Interviewer: The target is a GNAT family acetyltransferase from Peptoniphilus, with this sequence: MELRLAREYDREIILKIYDDGSRKLKSLGLDQWQGHDKPNLDNFKKLIENKNIFVLENDGKVVSTVIIYDYDIDYENNLDGTWKSPRPYVALHRIGTLESERKKGYGRRVIEMSESYAKENNFKSVRIDTHRGNKDMQRLLSSLSYKYVGIVYLGGKNERLAFEKVL

The starting design is an 89-residue minibinder: DLTWLARMSNEELAARLRELGRIMATPAGRRRRRAAARGLRGSGLLGQQLEEFEDAERRVSARAMQAHEKGDMDSYRLFEAALQEVRSQ

Modelled complex:
């Protein structure tokens, strides 16, 4: 099992994971990942070039994806609360698992392996946000020892619960 | 370890990228970049500055992308100006 940089040939499986996630969130009554808020890969070439987009591969199959940034404009400007650790941090975004591969612990594994990536590269913390209605992600983050640090307003508007783990 | 670039503000990082770009535009800098493109390993300050330059460019590109996506056009223009300058050299 490997967390690796995405390549252009991963485009279709990543888009499928995003479609699967959008359907799951809709079925939970959440407006996350719907319409123009739905993740896309219009800037995929830049994400690859900047080394920001990863896939979790198990036995040659992509099962999960994550975006890892070392700067997030909303985390810098739009937190109502206090981050526990200063820069450098990583921010994880667009975490998703292929629908056919859910309930096998891959959501946990992609976060854990992102933490290992951050620690190996001398980052001090990991920051993640999720919708207040996404109880599964909140429970997962709690089980991984993430601490609630406040409300972040994505684009200055959309409330999300913000979490941080100091490494 | 180049995580100190991740600590910089937008203005600091853009300014550092421009500075490294000027170093890479010197005759010695251009020779170092050409050698690196051929796979030849460099050592010393100029080799370290090339690594920093490449990492700074990736970080500015990532921040520019976010600024554009979020409609922060002042930050986007700051970053794009730095990128265009160094890529034109």
């Amino acid at each position: 099992m490997e967390l690796r940089l995405a390549r252009e040939y991963d485009r279709e499986i990543i888009l499928k994971i995003y479609d699967d996630g959008s359907r799951k969130l809709k079925s939970l009554g959440l407006d996350q990942w719907q319409g123009h808020d739905k993740p896309n890969l219009d800037n995929f070439k830049k994400l690859i070039e900047n080394k920001n987009i990863f896939v979790l591969e198990n036995d040659g199959k992509v099962v999960s994806t994550v975006i890892i940034y070392d700067y997030d404009i909303d985390y810098e400007n739009n937190l109502d609360g206090t981050w526990k650790s200063p820069r450098p941090y990583v921010a994880l975004h667009r975490i998703g698992t292929l629908e056919s591969e859910r309930k096998k612990g891959y959501g946990r594994r992609v976060i854990e392996m992102s933490e290992s990536y951050a620690k190996e590269n001398n980052f001090k913390s990991v920051r993640i946000d999720t919708h207040r209605g996404n109880k599964d992600m909140q429970r997962l983050l709690s089980s991984l020892s993430y601490k609630y640090v406040g409300i972040v307003y994505l684009g200055g508007k959309n409330e999300r619960l913000a979490f941080e783990k100091v490494l | 370890d180049l995580t100190w670039l991740a600590r910089m503000s937008n203005e600091e990082l853009a300014a550092r990228l421009r500075e490294l770009g000027r170093i890479m535009a010197t005759p010695a800098g251009r020779r170092r970049r050409r050698a690196a493109a051929r796979g030849l390993r460099g050592s010393g300050l100029l080799g370290q500055q090339l690594e920093e330059f490449e990492d700074a460019e990736r970080r500015v590109s990532a921040r520019a992308m976010q600024a554009h996506e979020k409609g922060d056009m002042d930050s986007y223009r700051l970053f794009e100006a730095a990128l265009q300058e160094v890529r034109s050299q």

Where do they meet?

Designer: The binder's fourth helix lies against target residues N43, L47, N50 and K51 and the stretch from Y69 to D74. Its first helix and the adjoining loops reach the target's D70, R87, P88, N122 and F123. All structures and binding effects here are model predictions, and experiments might disagree.

Interviewer: The first round is T3V. What does it do?

Designer: T3, in the binder's first helix, rests against the target's P88 and F123. The mutation is predicted to improve binding and is carried forward. Valine keeps both contacts and adds the target's N122, against which binder D1 no longer packs. Swapping a hydroxyl for a methyl probably suits the nonpolar proline and phenylalanine rings, with little change in size.

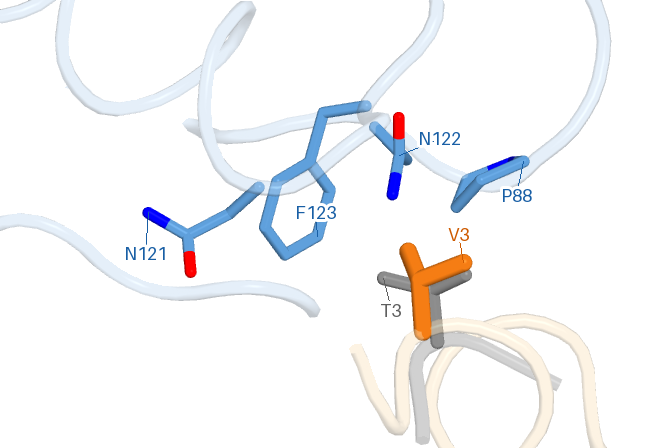
T3V is shown with the old side chain in gray, the new one in orange, and target residues P88, N121, N122 and F123 in blue. In every panel, a dashed line is a polar contact in that particular model; the description keeps to bonds found in a majority of the models.

Interviewer: What about R58S/K70L, in the fourth helix?

Designer: Binder R58 touches the target's N50 and K51, while K70 lies against target I73 and forms a salt bridge with D74. The pair is predicted to impair binding severely. Serine only grazes the target's E49 and N50, leucine keeps I73 without the salt bridge, and binder M65 loses target Y69. Lost reach and lost charge pairing could both contribute.

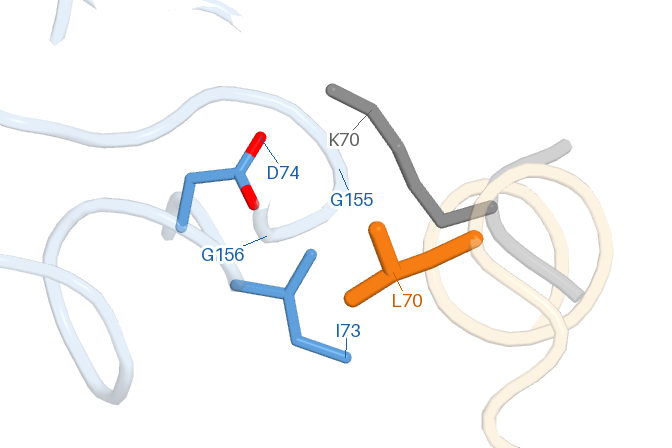
K70L is shown with target residues I73, D74, G155 and G156.

Interviewer: How does A6K/M65Q fare?

Designer: A6, in the first helix, touches the target's D70, and M65, in the fourth, sits among its N43, L47 and Y69. Binding is predicted to be greatly impaired. The binder cannot be placed reliably, so the new contacts are unknown. Lysine may crowd its site, or glutamine may be too polar to replace methionine.

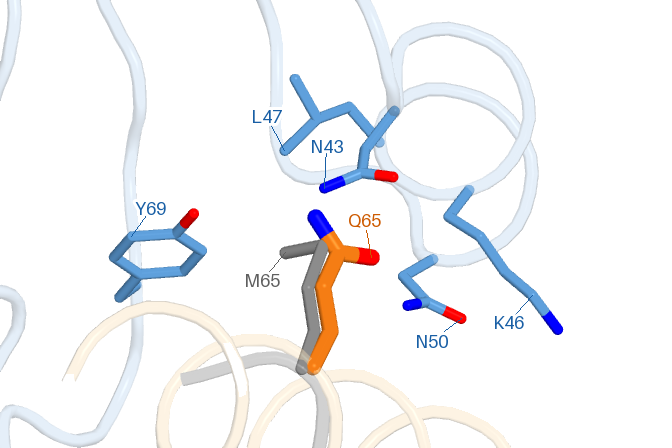
M65Q is shown with target residues N43, K46, L47, N50 and Y69.

Interviewer: And S9W/D72W?

Designer: Both are binder loop positions: S9 brushes the target's R87, and D72 rests on its I73. Together the mutations are predicted to impair binding sharply. W9 meets target Y71 and R87, and W72 meets I73 and N77, but the binder shifts and V3 loses the target's P88, N122 and F123. Making room for the large rings may cost more than their contacts return.

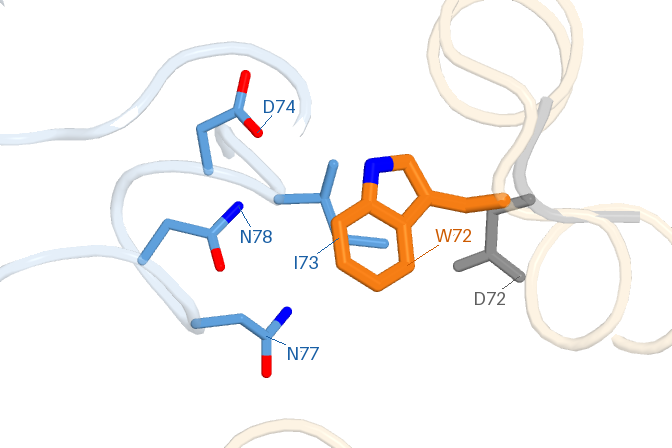
The binder's D72W is shown with target residues I73, D74, N77 and N78.

Interviewer: What happens with R63V?

Designer: R63, in the fourth helix, lies against the target's Y71. Valine is predicted to impair binding heavily. No dependable arrangement of the complex emerges, so I can only infer that a short, branched side chain fails to reach the tyrosine or suits the helix less well.

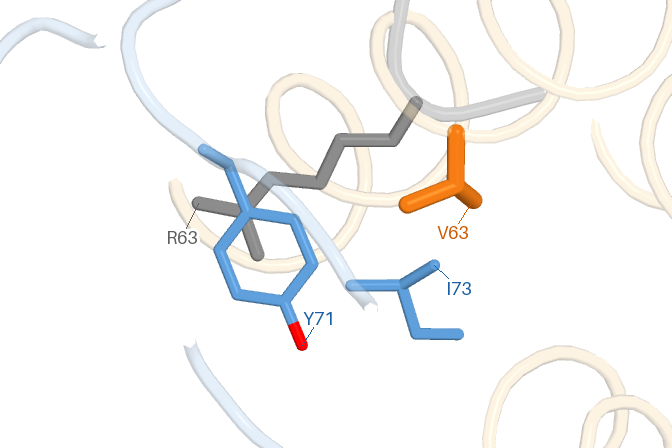
R63V is shown with target residues Y71 and I73.

Interviewer: Next is W4Y/H68E. Where do those sit?

Designer: W4 is in the binder's first helix and H68 in its fourth, and neither touches the target consistently. The pair is predicted to improve binding, so the best design so far now carries T3V/W4Y/H68E. The new residues make no lasting target contact either. The contacts therefore leave the gain unexplained, and neither mutation can be credited alone.

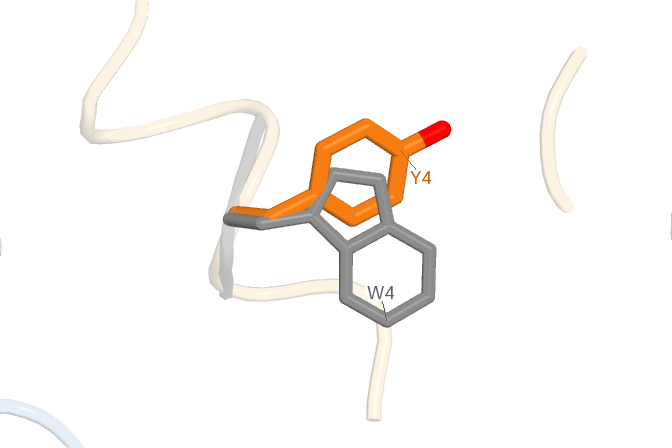
W4Y is shown, with no target residue near enough to be drawn.

Interviewer: What does Q66R do to that design?

Designer: Q66, in the fourth helix, nestles against the target's Y69 and Y71 and hydrogen-bonds to the backbone of Y71 and I73. Arginine is predicted to impair binding. It keeps Y69 and gains a salt bridge with the target's D72, but gives up the backbone bonds. Binder N10 also loses its bond to Y71, and the binder's own D72 leaves I73. The amide's fit seems worth more than the new charge pair.

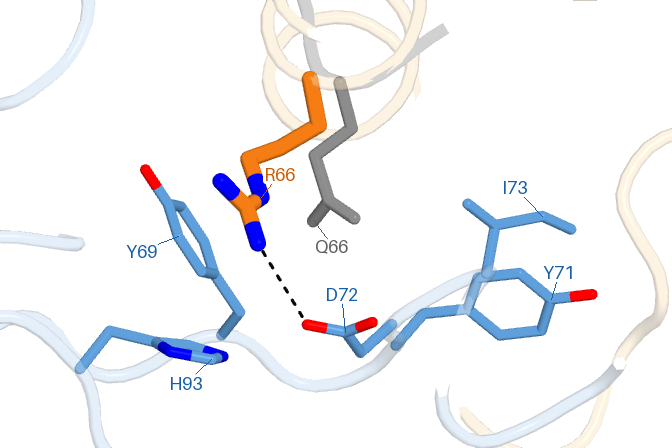
Q66R is shown with target residues Y69, Y71, D72, I73 and H93.

Interviewer: How about V3P/A62S?

Designer: Binder V3 touches the target's P88, N122 and F123, and A62, in the fourth helix, touches its N50. This round is predicted to impair binding greatly. Proline loses F123, while serine keeps N50 and hydrogen-bonds to target N52. Binder M8 loses its backbone bond to target R87, and Q66 loses its packing against Y71 and its bond to I73. Proline may distort the first helix, though either mutation could be responsible.

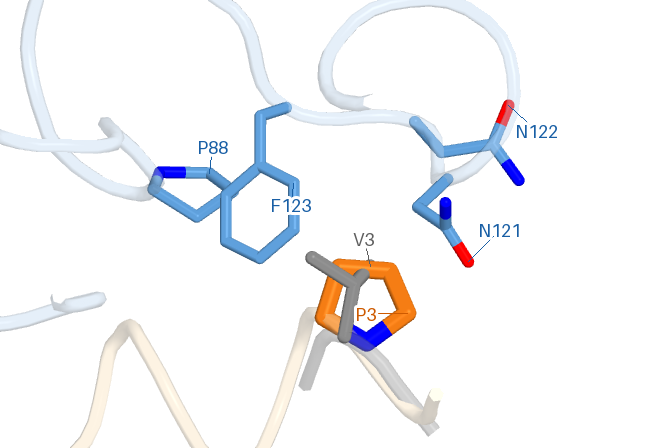
V3P is shown with target residues P88, N121, N122 and F123.

Interviewer: And V3L on its own?

Designer: Again valine starts against the target's P88, N122 and F123. Binding is predicted to be impaired relative to the best design so far. Leucine touches the same residues, so the contacts don't explain the difference. Perhaps valine's compact shape fits this patch better.

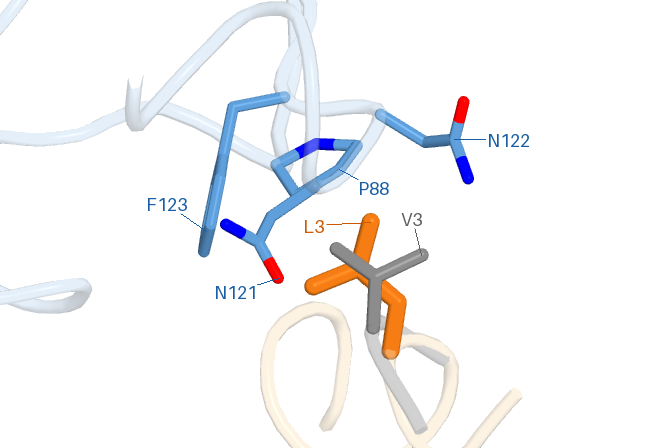
V3L is shown with target residues P88, N121, N122 and F123.

Interviewer: What comes of N10H/A62S?

Designer: N10, in the second helix, leans on and hydrogen-bonds to the target's Y71, and A62 touches its N50. The combination is predicted to impair binding. Histidine stays against Y71 without the bond, and serine again bonds to target N52. Binder Q66 loses its bond to the target's I73 backbone, and binder D72 loses I73 too. That bond disappears in both rounds containing A62S, suggesting serine may disturb the helix's seating, but neither isolates it.

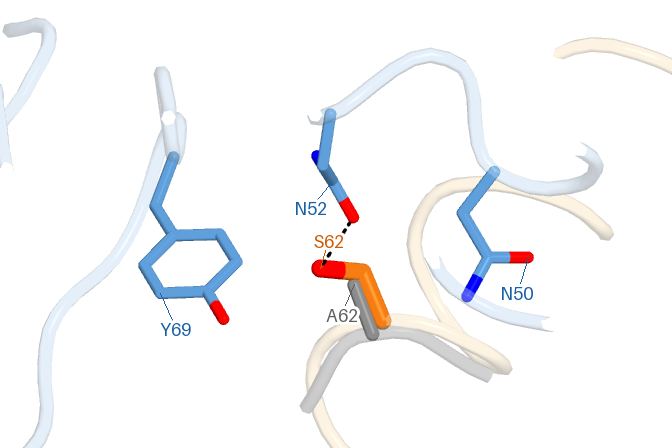
A62S is shown with target residues N50, N52 and Y69.

Interviewer: What is the effect of M8H?

Designer: M8, in the loop after the first helix, hydrogen-bonds through its backbone to the target's R87. Histidine is predicted to impair binding severely. It only skims R87, and binder E69 loses its bond to target N43. The methionine side chain may help hold the loop where its backbone can bond.

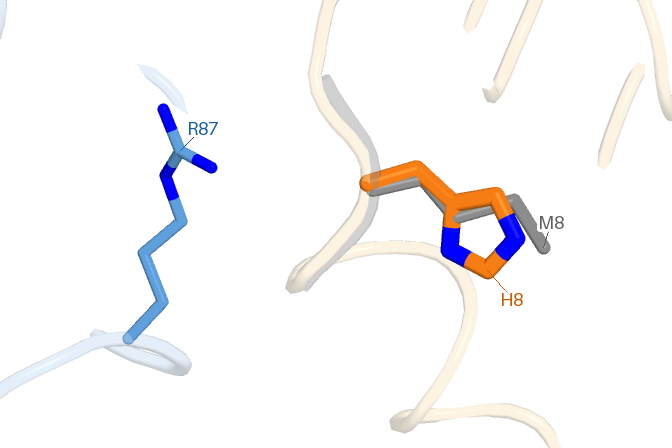
M8H is shown with target residue R87.

Interviewer: And its neighbour, with R7H?

Designer: R7, in the first helix, lies along the target's R87 and P88, and its backbone bonds to R87. The mutation is predicted to impair binding. Histidine keeps the R87 contacts and adds a bond to that residue's backbone, but loses P88. The extra bond apparently fails to replace what arginine provides.

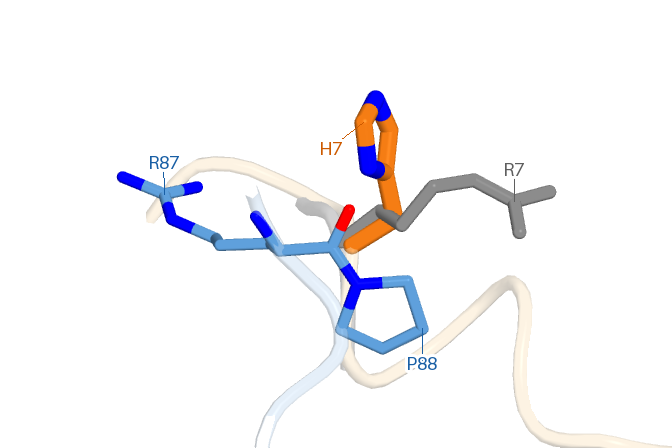
R7H is shown with target residues R87 and P88.

Interviewer: How does R58Q turn out?

Designer: In the best design so far, R58 touches the target's E49, N50 and K51, with its positive charge close to that of K51. Glutamine is predicted to impair binding. It removes the like-charge pairing but touches only K51. Arginine's reach across E49 and N50 probably outweighs any repulsion.

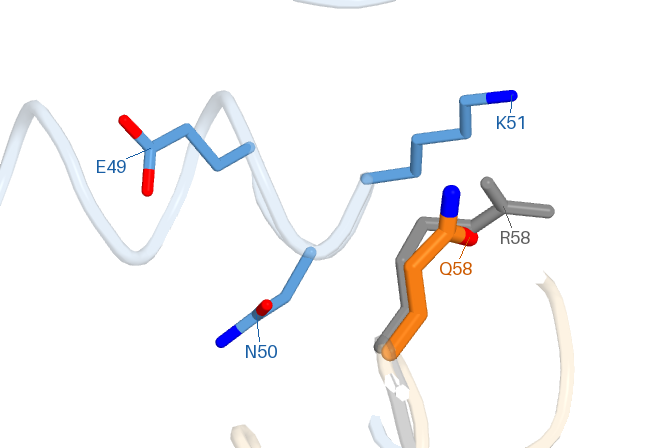
R58Q is shown with target residues E49, N50 and K51.

Interviewer: What about A62E?

Designer: Binder A62 rests against the target's N50. Here binding is predicted to be strongly impaired. Glutamate reaches target Y69 and hydrogen-bonds to N52 and the backbone of D70 and Y71, but sits near D70's negative charge. The bonds from binder M8 to target R87 and binder E69 to target N43 vanish. A larger, charged residue likely strains the wider interface.

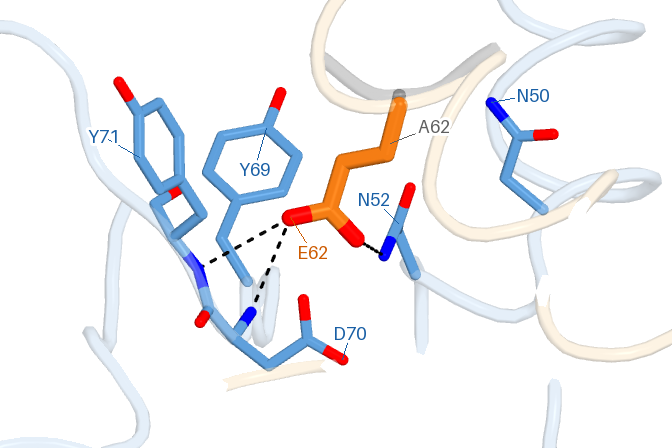
A62E is shown with target residues N50, N52, Y69, D70 and Y71.

Interviewer: And R7Y?

Designer: Binder R7, as before, touches the target's R87 and P88, with a backbone bond to R87. Tyrosine is predicted to impair binding by a wide margin. It retains all those contacts, so they offer no explanation. Since histidine also falls short, arginine's charge or flexibility may matter.

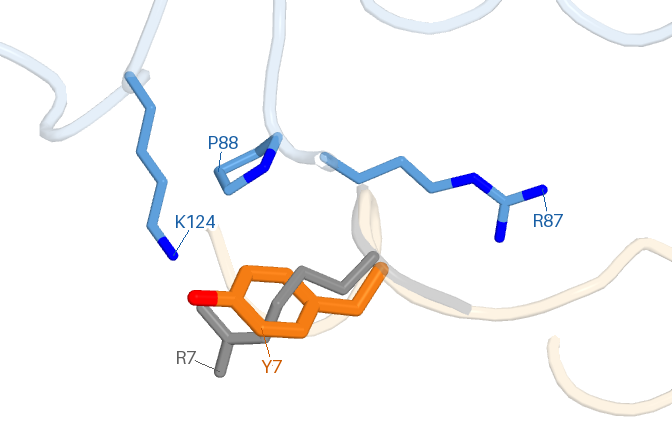
R7Y is shown with target residues R87, P88 and K124.

Interviewer: Which design is best overall?

Designer: The one carrying T3V/W4Y/H68E, which together are predicted to improve binding greatly over the start. Its sequence is: DLVYLARMSNEELAARLRELGRIMATPAGRRRRRAAARGLRGSGLLGQQLEEFEDAERRVSARAMQAEEKGDMDSYRLFEAALQEVRSQ

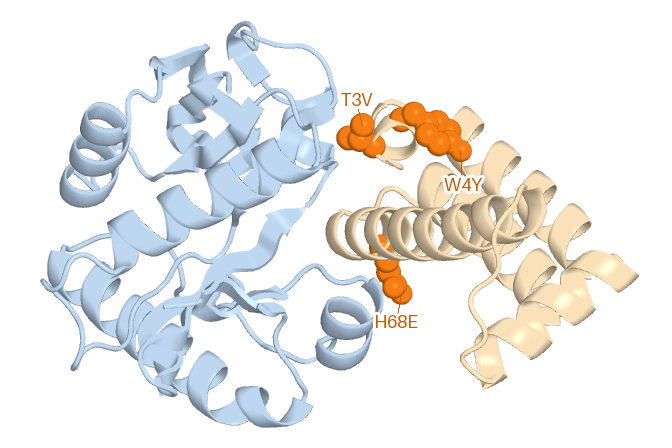
The whole final complex is shown with the target in pale blue, the binder in pale orange, and side chains that differ from the start as orange spheres.

Interviewer: So what does this target want from a binder?

Designer: The predictions favor a compact nonpolar residue at binder position 3, against the target's P88 and F123, with valine ahead of threonine and leucine. Nearby, they favor arginine at 7 and methionine at 8, whose backbones bond to target R87.

Along the fourth helix, they favor long arginines at 58 and 63, reaching the target's E49 to K51 and its Y71 respectively, a small alanine at 62 against N50, and glutamine at 66 to bond with the backbone of Y71 and I73. Binder N10, M65 and K70 supply a hydrogen bond, nonpolar packing and a salt bridge, though the case for keeping them rests on paired mutations. Binder Y4 and E68 are likewise favored only as a pair.

The predictions disfavor rings at 7, histidine at 8, shorter side chains at 58 and 63, glutamate at 62, arginine at 66, and tryptophans at 9 and 72 together. A new hydrogen bond or salt bridge tends not to help modelled binding here when it displaces the contacts already in place.